Design review of a minibinder against a PemK family protein

A glycine in one of the target's strands, flanked by a valine and a lysine, left room for a binder side chain to lie close against the backbone. The target was a PemK family protein from Candidatus Wolfebacteria. Every structure and outcome described here came from computation, and none was measured.

Target sequence: MKKGDIVLVSFPFTDFDNSKLRPAVVLISENNYGDVCLCFITSKIINGKDSIIINKNDNNFQKTGLKVDSTIRVGKIATLEKKIIVGKIGSISITHMKVLNKILREIFYL

Starting binder, 63 residues: MKILERKIKENQAFYYITEGDDYASILVRKDEKGKTVIEVNYPSEKGKELARKVAKERFNYEF

Predicted complex (target, then binder):
């Protein structure tokens, strides 16, 4: 599991009955405590400076593991226990990785 | 070929299938009406072949 991987997470962050599976992009994959840092993906199309729209017509859409047009909400960052990650379904493209990094630099004033 | 199964809930599971650098995943879940849905993800033609083999053998599911 590495930066740019698209993973499913159990939400709310438990394995109990009311959980739904939500896609997310991994930002930081390794720490000593078994935590991961990620940002969430939604099926809503959101135009914003902290958002990346993934269209199903993109050349690399198949590699994302997503099923519909989606938005990476780069600003919706969370640090969560690895155990709530169900597994990897795909990865973002090189093009989207460059956009992601630009947005992250802006968010963190770098 | 290696297959990692992760049970999510009763009758739902995630399968991560790898062979060398190739991979695929299969999600077995329930929809809002309780019907079983099989979602397959693969980044490549080799990943597709892995997913097809596992889906056929374990779920009698063809795609």
């Amino acid at each position: 599991m590495k930066k740019g991987d698209i993973v499913l997470v159990s939400f709310p962050f438990t394995d109990f009955d009311n959980s739904k599976l939500r896609p997310a992009v991994v930002l930081i994959s390794e720490n000593n405590y078994g935590d991961v840092c990620l940002c969430f993906i939604t099926s809503k199309i959101i135009n914003g400076k902290d958002s990346i729209i993934i269209n199903k017509n993109d050349n690399n859409f198949q590699k994302t593991g997503l099923k519909v047009d989606s938005t990476i909400r780069v600003g919706k960052i969370a640090t969560l226990e690895k155990k709530i990650i169900v597994g990897k379904i795909g990865s973002i493209s090189i093009t989207h990785m460059k956009v992601l990094n630009k947005i992250l630099r802006e968010i963190f004033y770098l | 070929m290696k297959i990692l199964e992760r049970k999510i809930k009763e009758n739902q599971a995630f399968y991560y299938i790898t062979e060398g650098d190739d991979y695929a995943s299969i999600l077995v879940r329930k929809d809002e009406k309780g019907k079983t849905v099989i979602e397959v993800n693969y980044p490549s033609e080799k990943g597709k072949e892995l997913a097809r083999k596992v889906a056929k053998e374990r779920f009698n599911y063809e795609f």

Initially, binder Phe14 covered that glycine, target Gly87, while binder Arg6, Ile8 and Leu27 lay against the patch formed by target Leu21 and Val86. Each mutant was made from the best design so far, called the template, and all edits were to the binder.

The first mutant combined L27E and P43A. Binder Leu27 had rested on target Leu21, and Pro43, in a binder loop, had grazed target Lys63. Once these edits were made, the binder was predicted to grip more loosely than the template, and it could not be placed reliably. A charge beside a leucine or a more flexible loop might have been responsible.

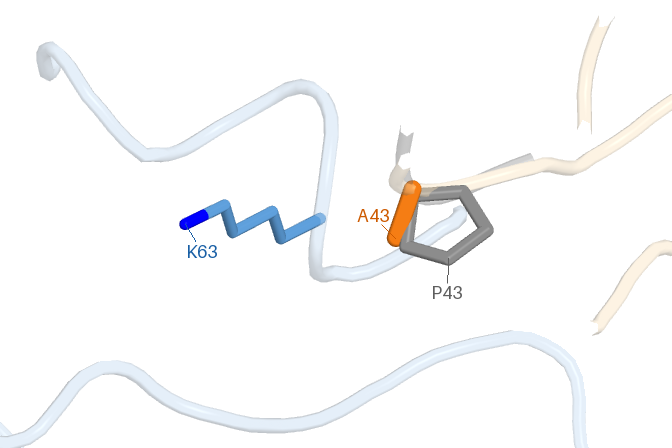
P43A near target Lys63, overlaid on the template's pose, with the old side chain gray, the new one orange and the target blue. These views use one predicted model apiece and draw its polar contacts as dashes; some don't hold up in repeat predictions, and the text doesn't count them.

Y23F removed the hydroxyl from a ring on the binder's third strand that lay against target Lys88. With it in place, the binder underperformed the template in prediction. No dependable pose emerged. The hydroxyl apparently mattered, though the contacts did not show why.

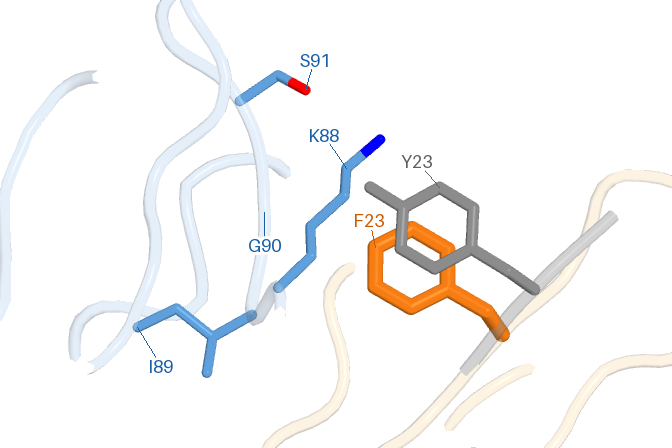
Y23F beside target Lys88, Ile89, Gly90 and Ser91.

F14V came with N41D. Binder Phe14, on the second strand, had covered target Leu8, Val86, Gly87 and Ile89. Binder Asn41, on the fourth, had touched target Gly65 and Ile89 and hydrogen-bonded to Lys67. The pair loosened the predicted grip and left the pose uncertain. Valine may have underfilled the ring's space, or aspartate may have suited its nonpolar neighbors poorly.

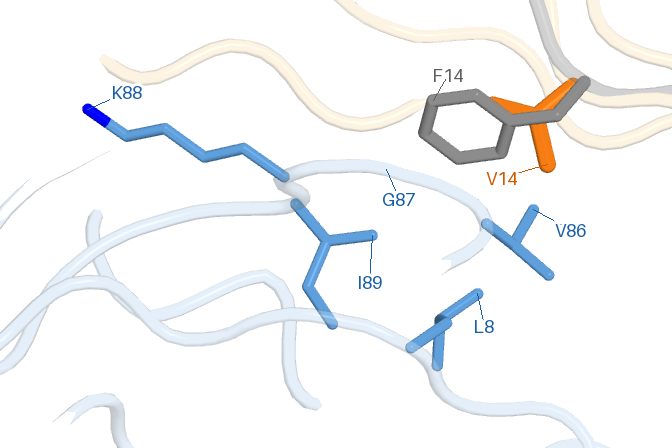
F14V overlaid on the template's pose, near target Leu8, Val86, Gly87 and Ile89.

F14Y added a hydroxyl to the same ring over target Gly87. Under this edit, predicted binding was worse, with no trustworthy pose. The largely nonpolar patch perhaps offered the hydroxyl neither room nor a partner.

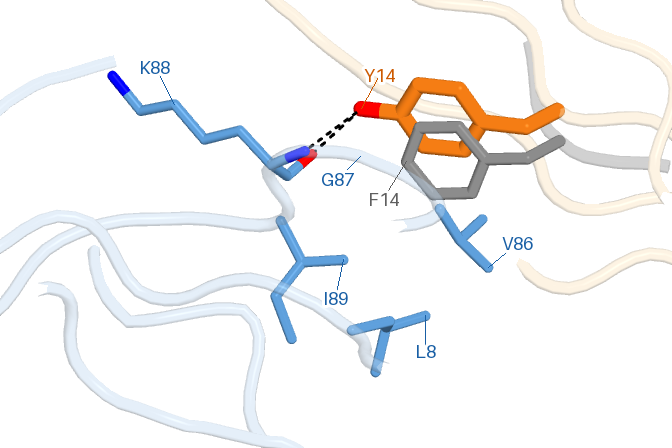
F14Y among target Leu8, Val86, Gly87 and Ile89.

K9N and Y42K replaced a first-strand lysine resting on target Ser19 and a loop tyrosine that touched target Gln62 and bonded to it through its own backbone. Once both were made, the binder was expected to hold less tightly than the template. Its position was unresolved, so neither edit could be singled out.

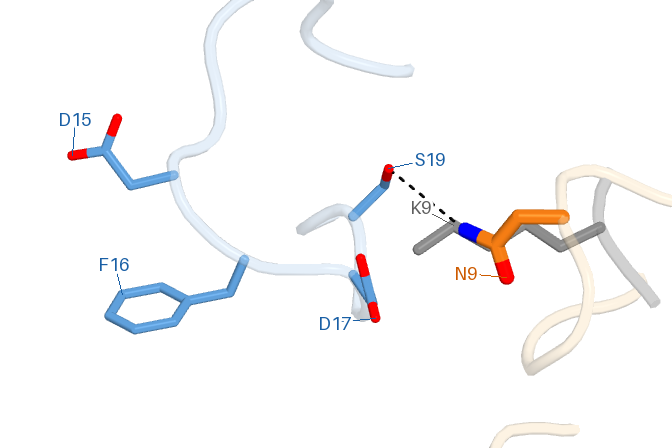
K9N near target Asp15, Phe16, Asp17 and Ser19.

Y16Q was paired with N41I. Binder Tyr16, on the second strand, had only brushed target Lys88, while binder Asn41 had met target Gly65, Lys67 and Ile89. With both in place, the binder far outperformed the template in prediction, and both were carried forward. Binder Gln16 hydrogen-bonded to the backbone of target Lys88, and binder Ile41 lay on target Gly65 and Ile89 without the Lys67 bond. Binder Ser25 also bonded to the target Lys88 backbone and binder Tyr23 reached target Ile89 and Gly90, although binder Tyr42 lost its hold on target Gln62. Polar groups meeting backbone, alongside a nonpolar side chain meeting isoleucine, plausibly explained the gain.

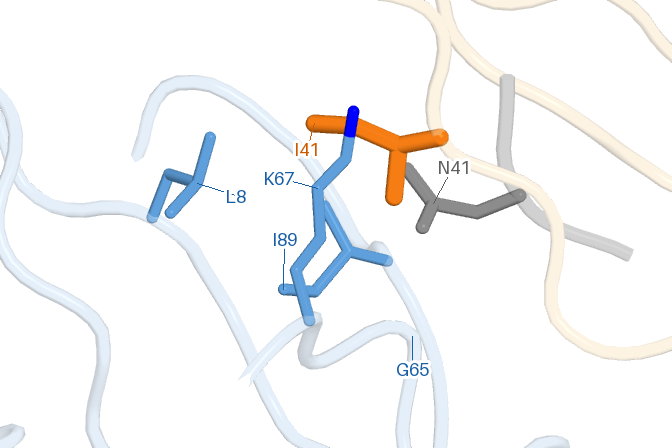
N41I with target Leu8, Gly65, Lys67 and Ile89.

F14L and L27M changed the ring now lying on target Val86 and Gly87 and the leucine on target Leu21. The computed grip was thereby greatly loosened, and no reliable pose remained. Both replacements were hydrophobic, which suggested that shape mattered at one or both positions.

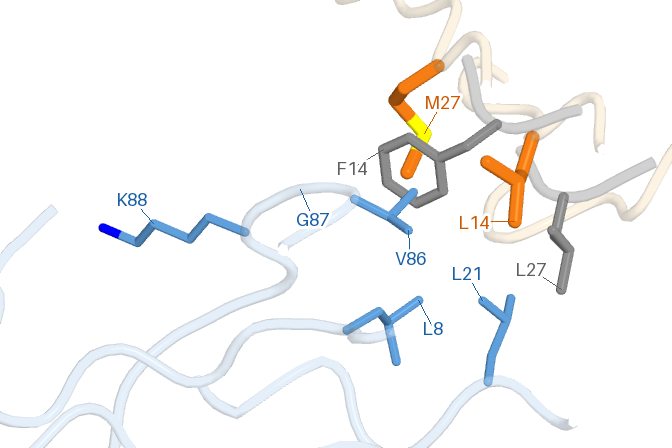
F14L and L27M facing target Leu8, Leu21, Val86 and Gly87.

L27V shortened the binder side chain on target Leu21, and E39R reversed a fourth-strand charge that had skimmed target Lys67. Under these edits, modelled binding was worse. The valine still reached target Leu21, but the arginine found no lasting partner, and binder Val40 lost its backbone bond to target Lys67. Repulsion from that lysine may have contributed.

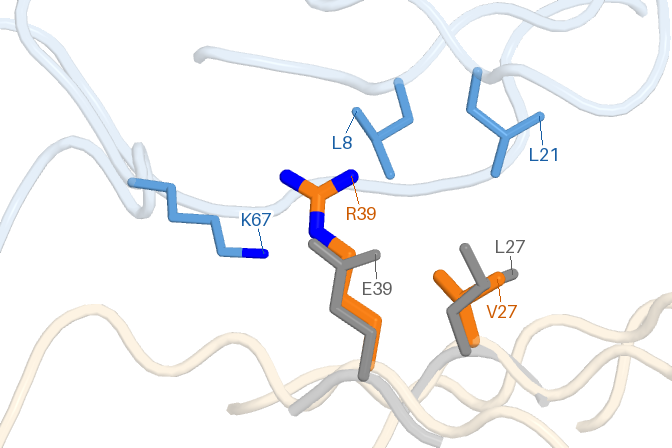
L27V and E39R with target Leu8, Leu21 and Lys67.

V40A and P43Q altered the binder valine whose backbone bonded to target Lys67 and the proline now resting on target Lys63. Once they were made, the predicted hold was far looser than the template's. The backbone bond survived, and binder Gln43 touched target Lys63 and Ile89 and bonded to the latter's backbone, but binder Glu45 lost its bond to target Gln62. The added contacts may not have repaid the loss of that bond and of proline's stiffness.

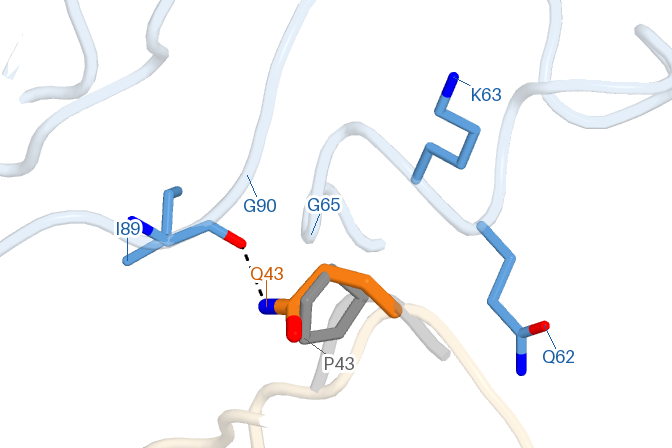
P43Q near target Gln62, Lys63 and Ile89.

K9I and P43G replaced the binder lysine, by now bonded to the backbone of target Asn18, and the proline on target Lys63. With these in place, the binder fell far short of the template in prediction and had no settled pose. Isoleucine could not make that hydrogen bond, and glycine probably slackened the loop.

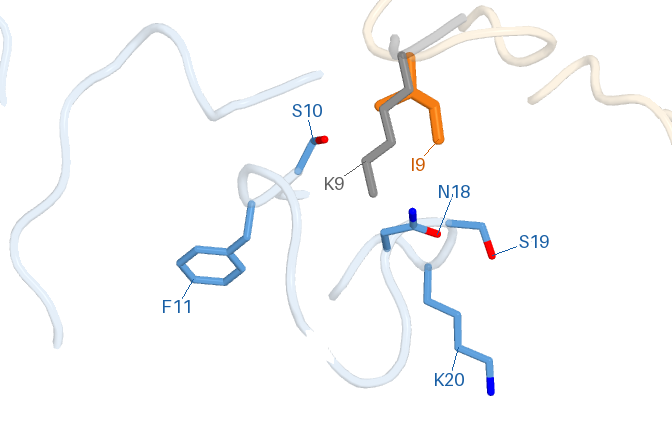
K9I overlaid on the template's pose, near target Asn18, Ser19 and Lys20.

R6E accompanied K9Q on the first strand. Binder Arg6 had lain on target Val86 and bonded to the backbones of target Lys83 and Ile85, while binder Lys9 had bonded to target Asn18. The edits sharply loosened the modelled grip. The glutamate scarcely reached target Val86, the glutamine rested on target Ser19, and those hydrogen bonds were gone. Glutamate's inability to donate to backbone carbonyls was a likely contributor.

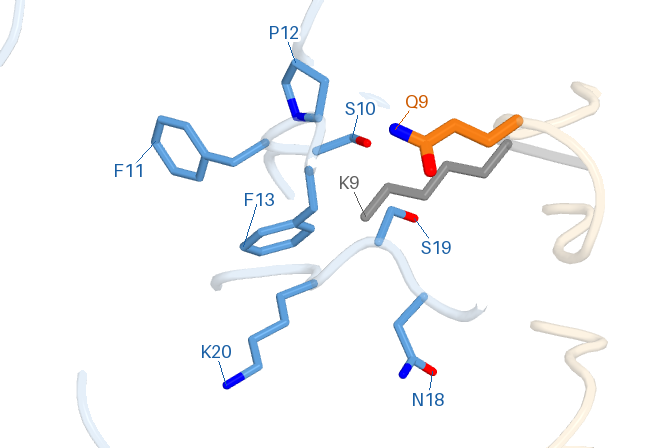
K9Q beside target Ser10, Asn18, Ser19 and Lys20.

Y42L replaced a binder loop tyrosine that now only grazed target Gln62 and Gly65. Under this edit, predicted binding was far worse, and the binder could not be confidently placed. Such light contacts did not explain the loss, though the ring may have supported the binder's own fold.

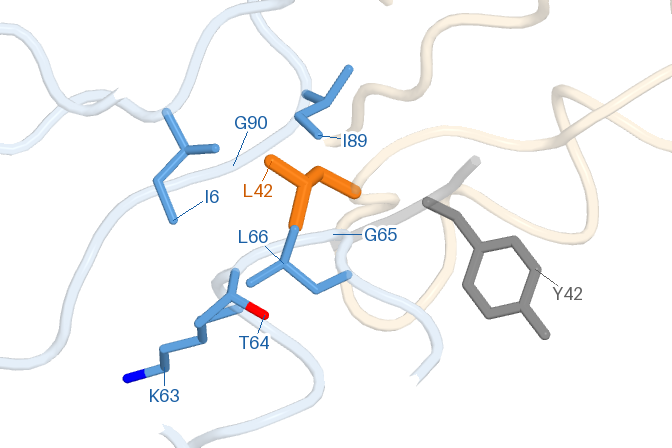
Y42L overlaid on the template's pose, near target Lys63, Gly65 and Ile89.

R6L and K9M put nonpolar side chains where the binder had bonded to the backbones of target Lys83, Ile85 and Asn18. Once they were made, the binder was expected to grip far more loosely than the template. No credible pose was found, plausibly because neither side chain could donate a hydrogen bond.

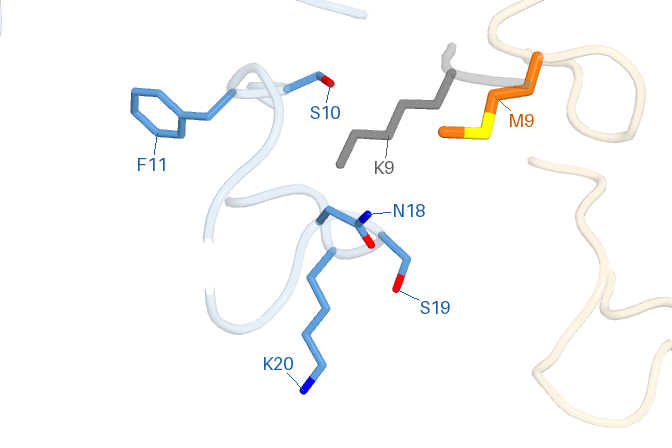
K9M overlaid on the template's pose, near target Asn18, Ser19 and Lys20.

E39D shortened the binder acid that had brushed target Lys67. With it in place, the binder roughly matched the template in prediction, and the edit was not kept. The aspartate made no persistent contact, suggesting that the longer side chain had added little.

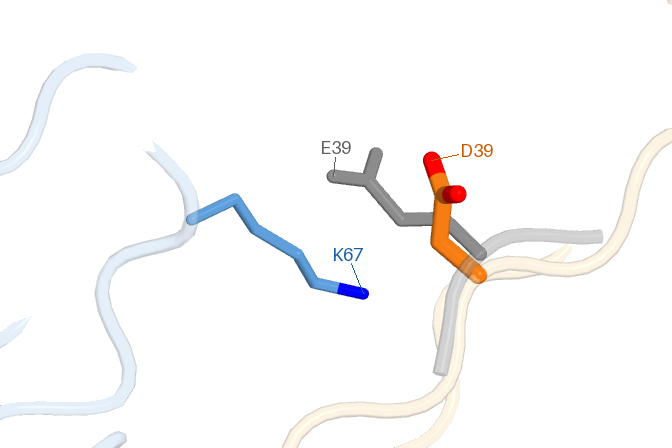
E39D near target Lys67.

V40P altered the binder's fourth strand where its backbone bonded to target Lys67. The predicted grip was thereby tightened, and this mutant became the template. The bond persisted and no new contact appeared. Proline may have held the backbone in a shape suited to binding.

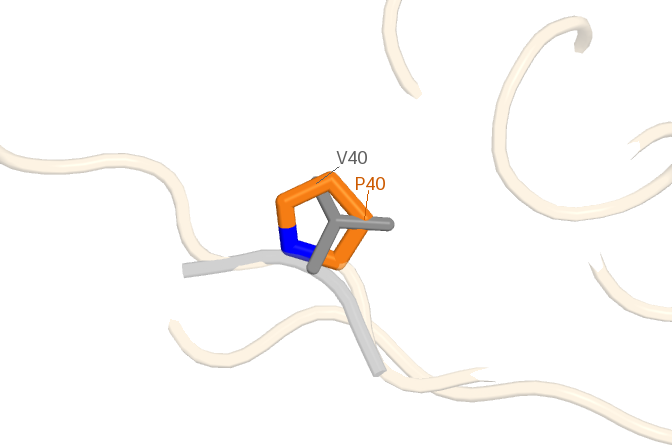
V40P, with no target residue near enough to be drawn.

Q16I and P43A replaced the binder glutamine bonded to the target Lys88 backbone and the proline on target Lys63. Under these edits, computed binding was far worse, with the pose left in doubt. Losing the hydrogen bond, the loop's rigidity or both could have accounted for it.

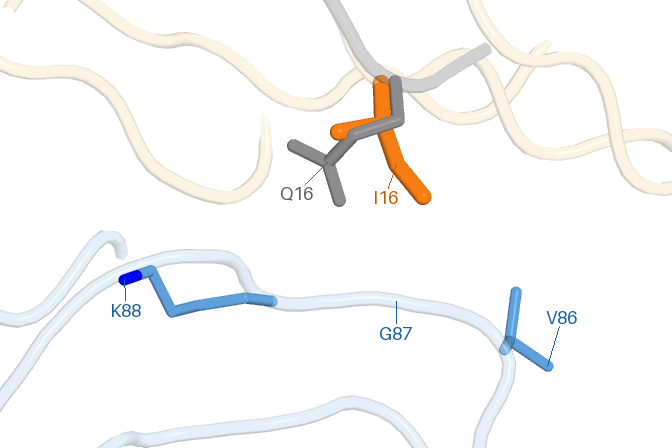
Q16I overlaid on the template's pose, beside target Val86, Gly87 and Lys88.

K9S came with E10K. In this template, binder Lys9 had bonded to the backbone of target Asp17 and touched Asn18 and Ser19, while binder Glu10, in a loop, had no regular partner. Once both edits were made, the binder was predicted to grip more tightly, and both were kept. Binder Ser9 retained the bond and the contact with target Asn18, binder Lys10 lay against target Asp17, and binder Gln12 gained contact with target Asn18. A positive charge beside the aspartate probably helped, though neither edit was tested alone.

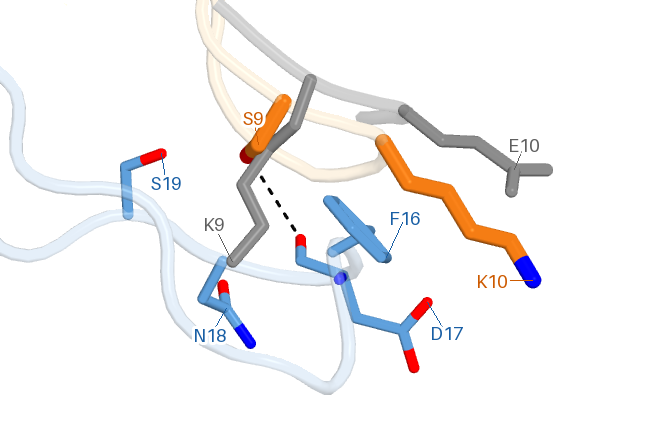
K9S and E10K with target Phe16, Asp17, Asn18 and Ser19.

Q12M and L27Q exchanged polar and nonpolar character. Binder Gln12, on the second strand, had touched target Asn18 and Ser19 and bonded to the latter's backbone, while binder Leu27 had rested on target Leu21. With both edits in place, the binder greatly underperformed the template in prediction. The methionine turned to target Leu21, and the new glutamine only skimmed target Leu8 and Leu21. Binder Ser9 lost target Asp17 and Asn18, and binder Phe14 lost target Ile89, suggesting that mismatched polarity disturbed the wider interface.

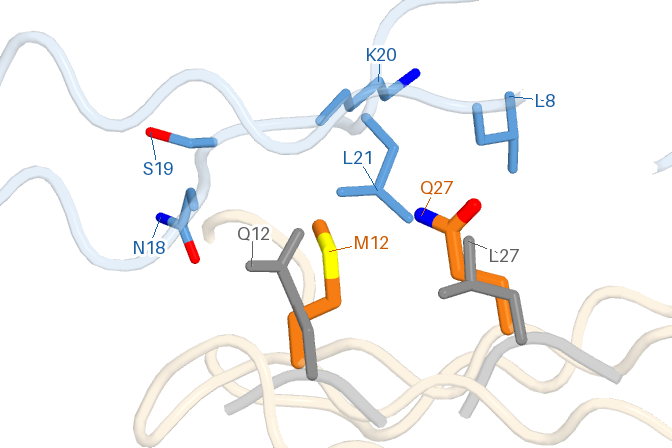
Q12M and L27Q near target Leu8, Asn18, Ser19 and Leu21.

E45H replaced a glutamate in the binder's helix that had hydrogen-bonded to target Gln62. The predicted grip was thereby loosened. Histidine hardly reached that glutamine, so the lost bond was the likely cause.

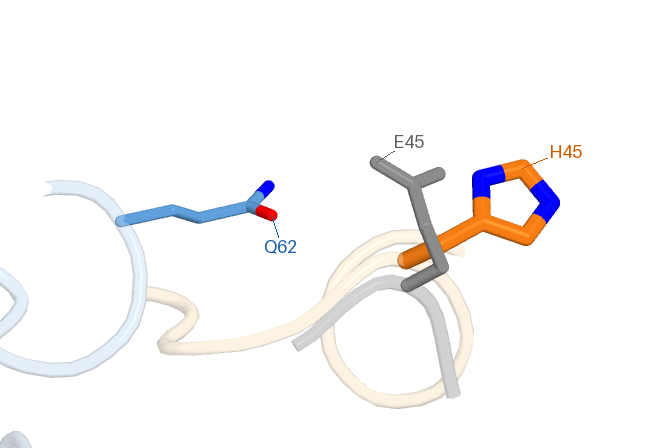
E45H beside target Gln62.

The best design carried K9S, E10K, Y16Q, V40P and N41I. It was predicted to bind far better than the start, with a confidently modelled interface.

Final sequence: MKILERKISKNQAFYQITEGDDYASILVRKDEKGKTVIEPIYPSEKGKELARKVAKERFNYEF

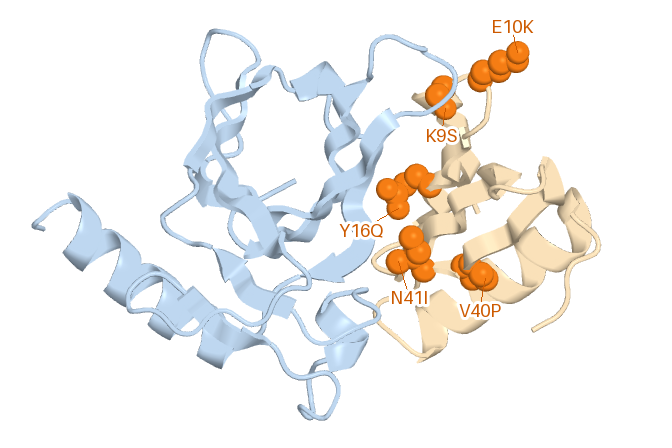
The final complex, with the target pale blue, the binder pale orange and side chains that differ from the start as orange spheres.

Overall, the predictions favored a nonpolar center, with binder Phe14 over target Leu8, Val86, Gly87 and Ile89, binder Ile8 and Leu27 on target Leu21, and binder Ile41 on target Gly65 and Ile89. Around it they favored side chains able to hydrogen-bond to the target's backbone: binder Arg6 to target Lys83 and Ile85, Ser9 to target Asp17, Gln12 to target Ser19, and Gln16 to target Lys88. They also favored binder Lys10 beside target Asp17, binder Glu45 facing target Gln62, prolines at binder positions 40 and 43, and tyrosines at 23 and 42. Either acid served at binder position 39. The clearest edits to avoid were F14Y, Y23F, Y42L and E45H, each unfavorable alone. Every replacement of binder Arg6, Leu27 or Pro43 was also predicted to bind worse, though always in company with a second edit.